Client: Which surface does this minibinder cover on phosphoribosyl-AMP cyclohydrolase from Actinomycetes bacterium?

Target: MSGKILMLAWMNEESLAITLATKKATYWSRSRNELWVKGSTSGHFQFIKDVWLDCDGDALVLSVEQIGSACHTGELSCFHQNLLEISE

Starting binder: SEKSLAKEILDYLGGRAEFLVFVRYESGKDVPLDAVLDDYEDDDDFLEMKSIYLSYSEKEAIREFSKIYDISLSNARIMFDTLRYYLENR

A model of the two together, with the target as the first chain:
């Protein structure tokens, strides 16, 4: 499996259905009993590329494209500057 | 048809009401870790996993992840390695 696993999250049936329909990663908060769209507050959405079923049948693997970081902490994370400054 | 696919996936996962998701990023690309962690690192679900990671030795944490989250030891290892990466790269 190519790529690196960098985030751990939970889903239920509803959040999975929304993720598949919208292509935006939507998770289930076990602590808040509510759905949440990664990036709805920060703008740092995760757009799904692939969904894989784990061989053990107890977890899902979601391949995503992560939209950049906000410039509110960490100087190296100002992704919007890169997008505006890139002329490739 | 997305509801139908979600139901099939859920059936494969043994009808779990909630299930663990490993979020994978493309190999060889710069991943903005701060963007990954936004709206996530203060979440109580993440803090629970972090607390387990910090409370036990490596072997014990993996066993606890497997027990608490009802996942294989192999997947518990992936969970452990993911948390180790976060804490070593913050």
């Amino acid at each position: 499996m190519s790529g690196k696993i960098l985030m751990l999250a939970w889903m239920n049936e509803e959040s999975l259905a929304i993720t598949l329909a919208t292509k935006k990663a939507t998770y289930w908060s076990r602590s808040r009993n509510e759905l949440w769209v990664k990036g709805s507050t920060s703008g740092h959405f995760q757009f799904i590329k692939d969904v894989w079923l784990d061989c053990d049948g107890d977890a899902l693997v979601l391949s995503v494209e992560q939209i950049g970081s906000a410039c509110h902490t960490g100087e190296l994370s100002c992704f919007h500057q890169n997008l505006l400054e890139i002329s490739e | 048809s997305e509801k139908s696919l979600a139901k099939e996936i859920l059936d494969y996962l043994g009808g779990r009401a909630e299930f663990l998701v490993f979020v994978r990023y493309e190999s060889g690309k710069d991943v903005p870790l701060d963007a990954v962690l936004d709206d996530y690192e203060d979440d109580d679900d993440f803090l629970e996993m972090k607390s387990i990671y910090l409370s036990y030795s490596e072997k014990e944490a993996i066993r606890e992840f497997s027990k608490i989250y009802d996942i294989s030891l192999s997947n518990a290892r992936i969970m452990f390695d993911t948390l180790r990466y976060y804490l070593e790269n913050r």

Consultant: It covers a largely hydrophobic stretch of strands, plus nearby loops and a helix. The binder's strand, F19 to Y25, pairs backbone to backbone with target K4 to M11 on one side and L60 to V64 on the other. Its first helix lies against target L16 and L20, and its last against I5, L6 and L8. All structures and binding effects here come from computation rather than experiment.

Client: The first step is E2R, A17G and R24S. Binder E2 touches target L20 and A21, A17 grazes N12, and R24 hydrogen-bonds to S2 and S63. Would I regret ordering it?

Consultant: Not really; predicted binding is about unchanged. R2 keeps its neighbors and G17 stays peripheral. S24 retains only the backbone pairing, suggesting the arginine side chain is dispensable. The start remains the working design.

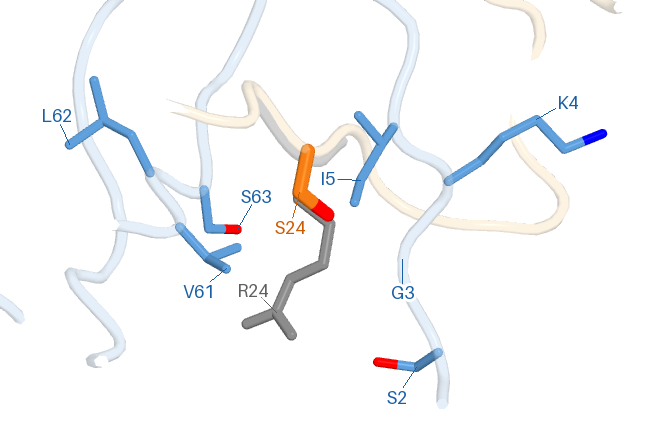
R24S is shown near target S2, I5 and S63, with the old side chain gray, the new one orange and target residues blue. Each close-up shows one of several predicted models, with close polar atoms joined by dashes; the text counts only contacts that most of the models share.

Client: Next come loop edits E18D and D39I. E18 forms a salt bridge with target R30, and D39 hydrogen-bonds to S42. Is this a gain in affinity?

Consultant: No, modelled affinity is similar, so neither is kept. The shorter D18 still reaches target R30, while I39 trades its hydrogen bond for contact with M7, W36 and K38, perhaps an even exchange.

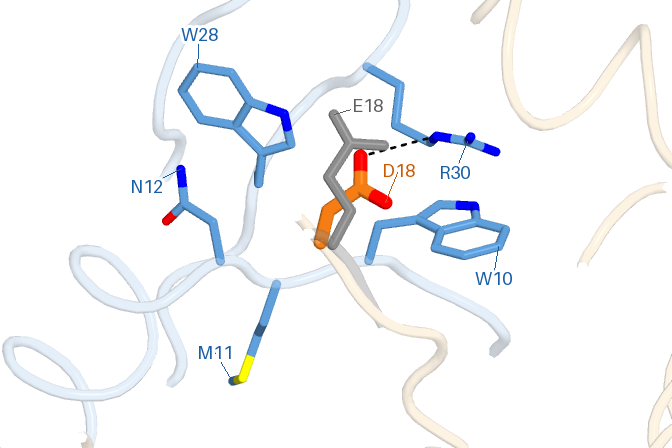
E18D is shown beside target W28 and R30.

Client: Take loop edits K29E and D38E. K29 has no lasting partner; D38 touches target S42 and bonds to K38 and H44. True or false: this variant binds less tightly than the working design.

Consultant: False; it is predicted to bind more tightly, and both edits carry forward. E38 keeps those bonds and E29 still has no partner, but binder E26 gains hydrogen bonds to target S63 and V64. Extended strand pairing may help, though neither edit can be credited alone.

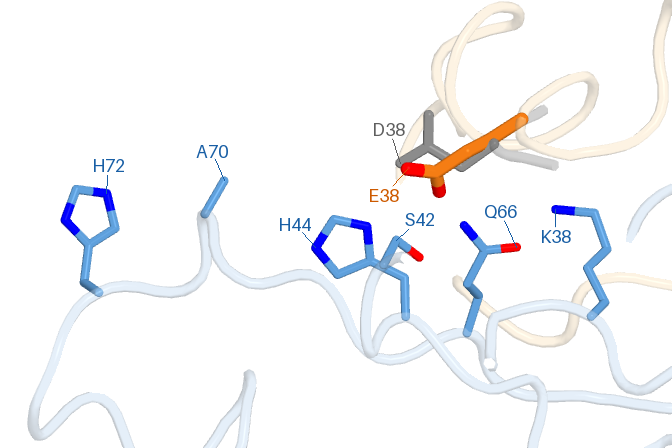
D38E appears with target K38, S42 and H44.

Client: Now R16N and F22Y. Loop residue R16 rests against target D58, and strand residue F22 sits among I5, L8, A59 and V61. Does binding improve over the working design?

Consultant: No, computed binding declines, so both are dropped. N16 lets go of target D58. Y22 keeps its neighbors but brings a hydroxyl into hydrophobic surroundings. Either could be costly.

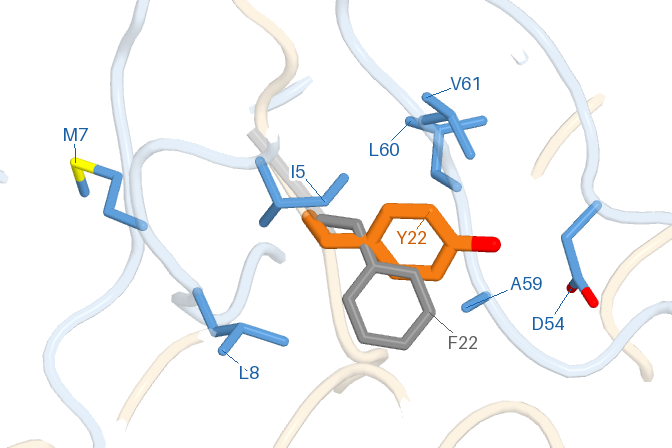
F22Y is shown among target I5, L8, A59 and V61.

Client: Would F22E with D39F compromise the hold? F22 fills that same patch, while D39 now only skims target W36 and S42.

Consultant: Yes, a weaker hold is predicted, and neither stays. F39 leans on target W36, but E22 loses I5 and A59 and sits near the acidic D54. Putting a charge in that greasy patch is the likelier problem.

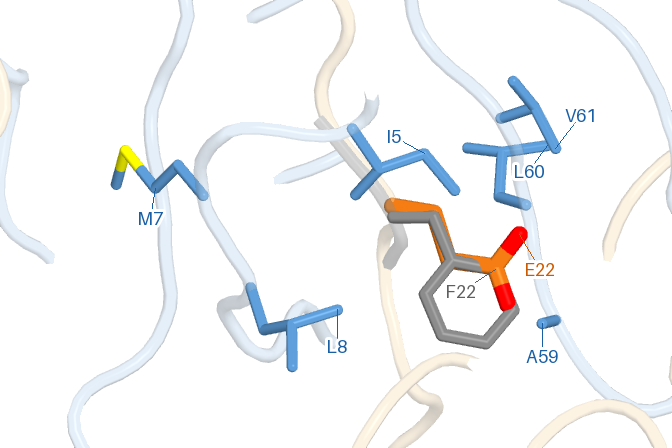
F22E is drawn with target I5, L8 and V61.

Client: What about A17E and T82V? Loop residue A17 brushes target M11 to E13; T82, in the last helix, touches L6 and L8. Is that an order I'd regret?

Consultant: Not really; expected binding is level, and the working design stands. E17 remains peripheral. V82 adds contact with target I5, apparently too little to matter here.

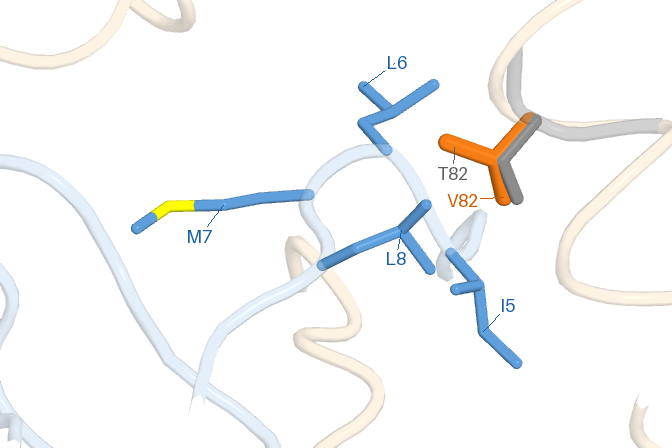
T82V is shown against target I5, L6 and L8.

Client: Do Y25N and A35L raise affinity? Y25 ends the strand, touching target L6 and V64 and bonding to K4, Q46 and Q66. A35, in the second helix, bonds through its backbone to target K38 and Q66.

Consultant: No, predicted affinity is much the same, so neither is adopted. N25 nearly disengages, while L35 reaches target H44, Q66, G68 and S69. The leucine may make up for the lost ring.

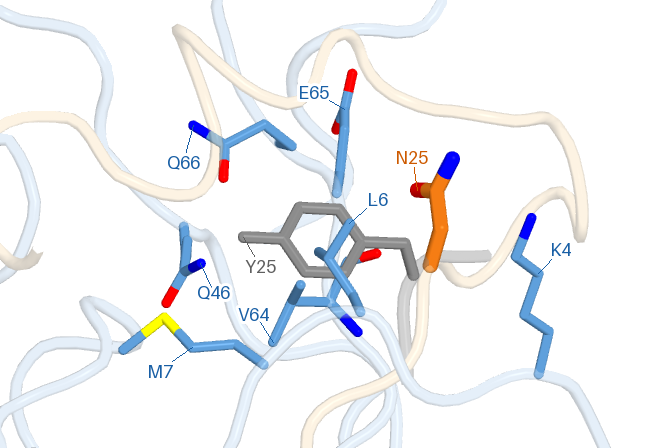
Y25N appears beside target L6, Q46, V64 and Q66.

Client: This step is Y12R, Y85R and Y86V, all in helices. Y12 touches target L53, Y85 touches K4 and L6, and Y86 bonds to L6's backbone. True or false: binding gets looser.

Consultant: False; modelled binding is roughly equal, and the working design is retained. Each replacement keeps its neighbors; V86 loses the hydrogen bond, while R85 gains one to target I5's backbone. These rings seem replaceable.

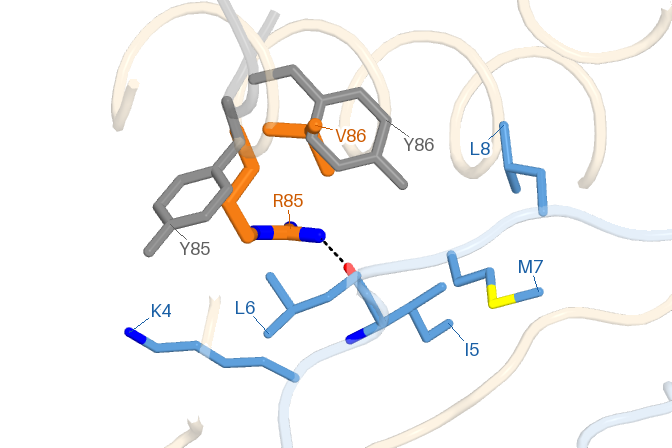
Y85R and Y86V are shown with target K4, I5 and L6.

Client: Consider E2D, I71L and I78L. E2 meets target L20 and A21, loop residue I71 meets D58, and I78, in the last helix, meets I5. Is binding better than the working design's?

Consultant: No, it is predicted to be on a par, so none is kept. D2 and L78 hold the same partners, while L71 eases away from target D58. Such conservative edits probably change little.

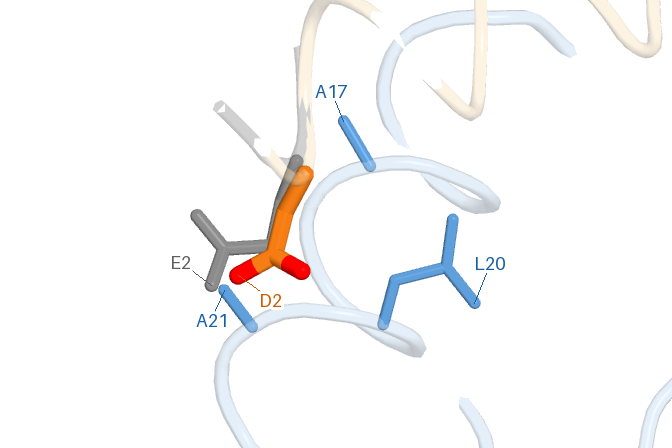
E2D is drawn near target A17, L20 and A21.

Client: Would K3E, Y25N and D70N weaken the hold? Y25 has the contacts you heard earlier, while helix residue K3 and loop residue D70 hardly reach target A17 and D58, respectively.

Consultant: Yes, the computed hold weakens, and all are discarded. E3 and N70 stay marginal, and N25 retains only target L6. Y25N is tolerated alongside A35L, so either that compensation is missing or the other edits cost something the contacts don't show.

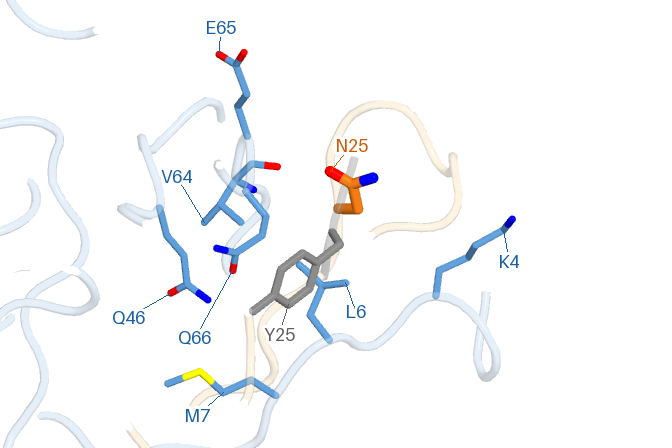
Y25N is shown with target K4, L6, Q46 and Q66.

Client: Next, I9V and R16A. I9, in the first helix, touches target L16 and L53; R16 lies against D58. Would I regret this pair?

Consultant: Probably; predicted binding worsens, so it is left out. V9 keeps both partners with less bulk, and binder A16 loses target D58. Both steps that remove R16 fare worse, which implicates it without isolating it.

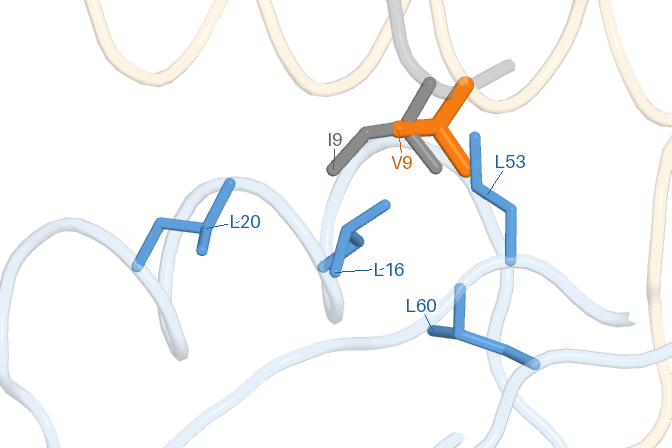
I9V appears among target L16, L20, L53 and L60.

Client: Do F19M and S74F gain affinity? F19 begins the strand, against target M11, N12, L16 and L60. S74, in the last helix, grazes target D56.

Consultant: No, they reduce modelled affinity and are dropped. M19 keeps its backbone bond and touches target A59 and L60 but leaves L16, while F74 scarcely engages. Lost packing or a poorly buried phenylalanine could be responsible.

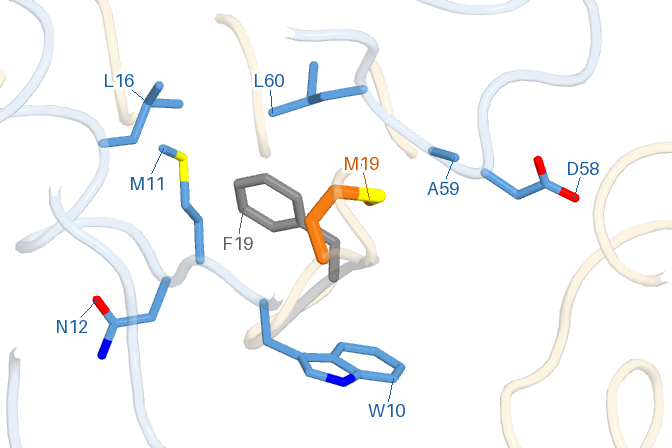
F19M is shown beside target M11, L16, A59 and L60.

Client: Now Y12H, R24I and S72Y. Y12 touches target L53, R24 lies along M1, G3, K4 and V61, and loop residue S72 bonds to D56 and D58. True or false: this binds less tightly.

Consultant: True, by prediction, so the working design stays. H12 keeps target L53 and I24 keeps the strand pairing, but Y72 loses the bond to D56. Since other edits at binder positions 12 and 24 are tolerated, I suspect that acidic target loop prefers the small serine.

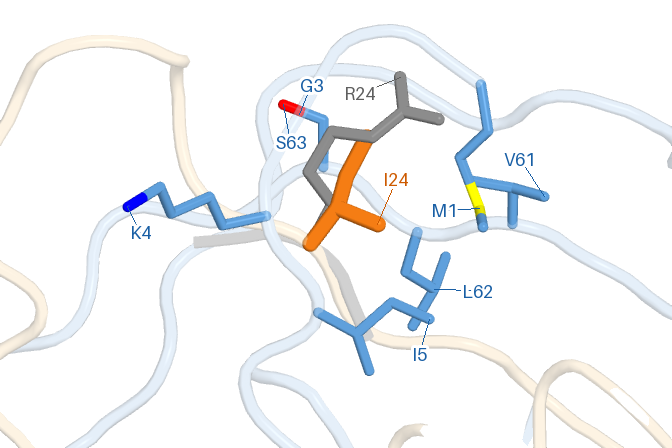
R24I is drawn with target M1, I5, V61 and S63.

Client: Compared with the working design, do Y25Q, E26K and Y86I improve binding? Y25 spans target L6, V64 and Q66, loop residue E26 meets K49, S63 and V64, and Y86 meets L6.

Consultant: No, expected binding is comparable, and none carries forward. Q25 bonds to target E65 and Q66, K26 forms a salt bridge with D50, and I86 nearly leaves L6. New polar contacts may offset lost aromatic packing.

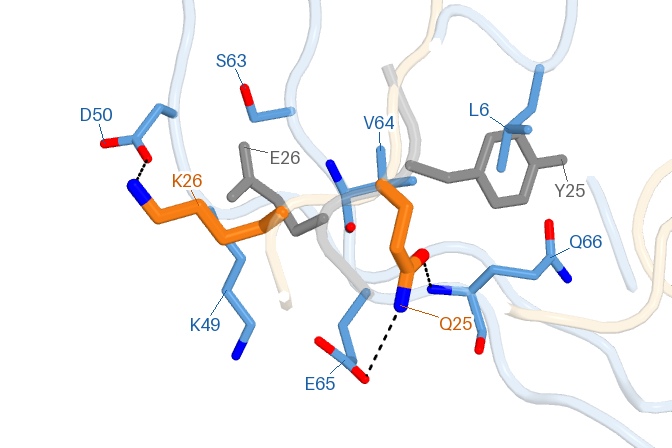
Y25Q and E26K appear with target K49, D50, E65 and Q66.

Client: Would L13V, V23A and I78F compromise the grip? L13, in the first helix, covers target G57 to A59; strand residue V23 touches M7, Y27 and V64; I78 touches I5.

Consultant: Yes, the predicted grip loosens, so they are set aside. V13 largely withdraws, A23 loses target Y27, and F78 shifts from I5 to M1. Trimming hydrophobic side chains plausibly leaves gaps, though no edit is isolated.

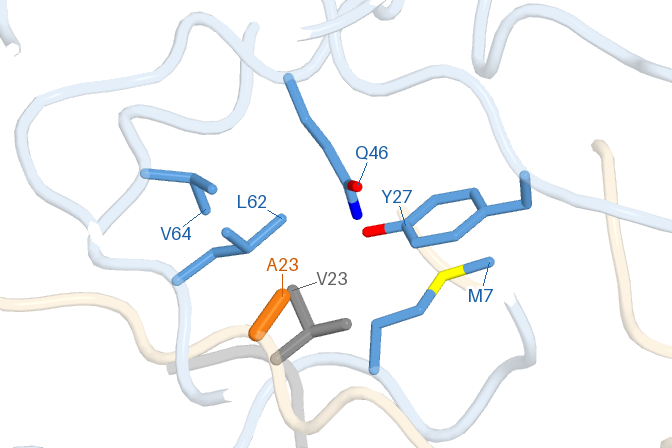
V23A is shown among target M7, Y27 and V64.

Client: Would I regret L10I, Y12Q and F19N? In the first helix, L10 touches target E13 and Y12 touches L53; F19 sits against M11, N12, L16 and L60.

Consultant: Not really; computed binding holds steady, and the working design is unchanged. Q12 keeps target L53. N19 loses the ring's packing but adds a hydrogen bond to target M11's backbone, while I10 reaches L16. Those gains may compensate, so the ring is not essential in every setting.

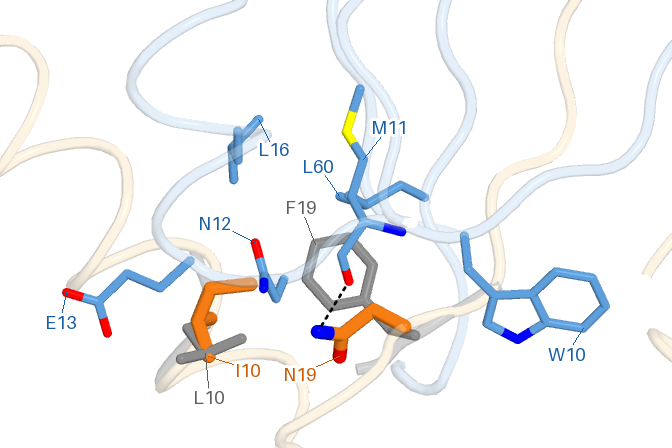
F19N and L10I are drawn near target M11, E13 and L16.

Client: Are Y40I, T82V and L83F a gain in affinity? Loop residue Y40 touches target M7 and W36 and bonds to L8's backbone. In the last helix, T82 meets target L6 and L8, and L83 meets L8.

Consultant: Yes, predicted affinity improves, and all are kept. I40 loses the hydrogen bond but holds target M7 and W36, V82 touches I5 and L8, and F83 stays on L8. Greasier side chains may suit this patch. T82V brings no gain alongside A17E, so the other edits or the combination probably matter.

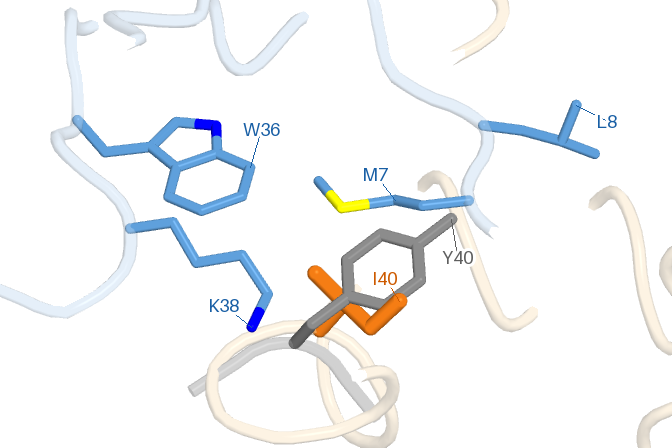
Y40I is shown with target M7, L8, W36 and K38.

Client: Which design is best overall?

Consultant: The one carrying K29E, D38E, Y40I, T82V and L83F. It is predicted to bind better than the start, with a confidently modelled interface.

Final binder: SEKSLAKEILDYLGGRAEFLVFVRYESGEDVPLDAVLEDIEDDDDFLEMKSIYLSYSEKEAIREFSKIYDISLSNARIMFDVFRYYLENR

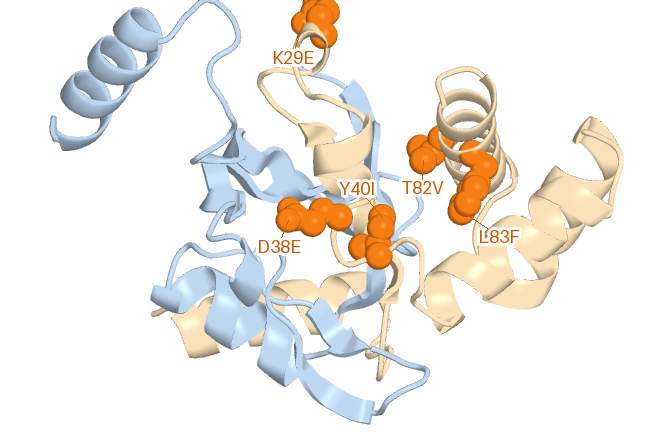
The whole complex shows the target in pale blue and the binder in pale orange, with side chains that differ from the start as orange spheres.

Client: So what does this target want from a binder?

Consultant: The predictions favor a strand paired along both edges, with hydrophobic F22 and V23 at its center and I9 and L13 alongside. They favor nonpolar side chains at binder positions 40, 82 and 83, as a set, over target I5, M7, L8 and W36, and glutamates at binder 29 and 38, as a pair. Beside target D56 and D58, they favor keeping the binder's long R16 and small, hydrogen-bonding S72.

Binder positions 2, 12, 17, 85 and 86 look permissive, while F19 and Y25 seem replaceable when other contacts compensate. The predictions argue against a hydroxyl or charge at binder 22, shrinking the hydrophobic contacts at 9, 13 and 23, and bulky rings at 72 or 74, though each warning rests on edits made in combination.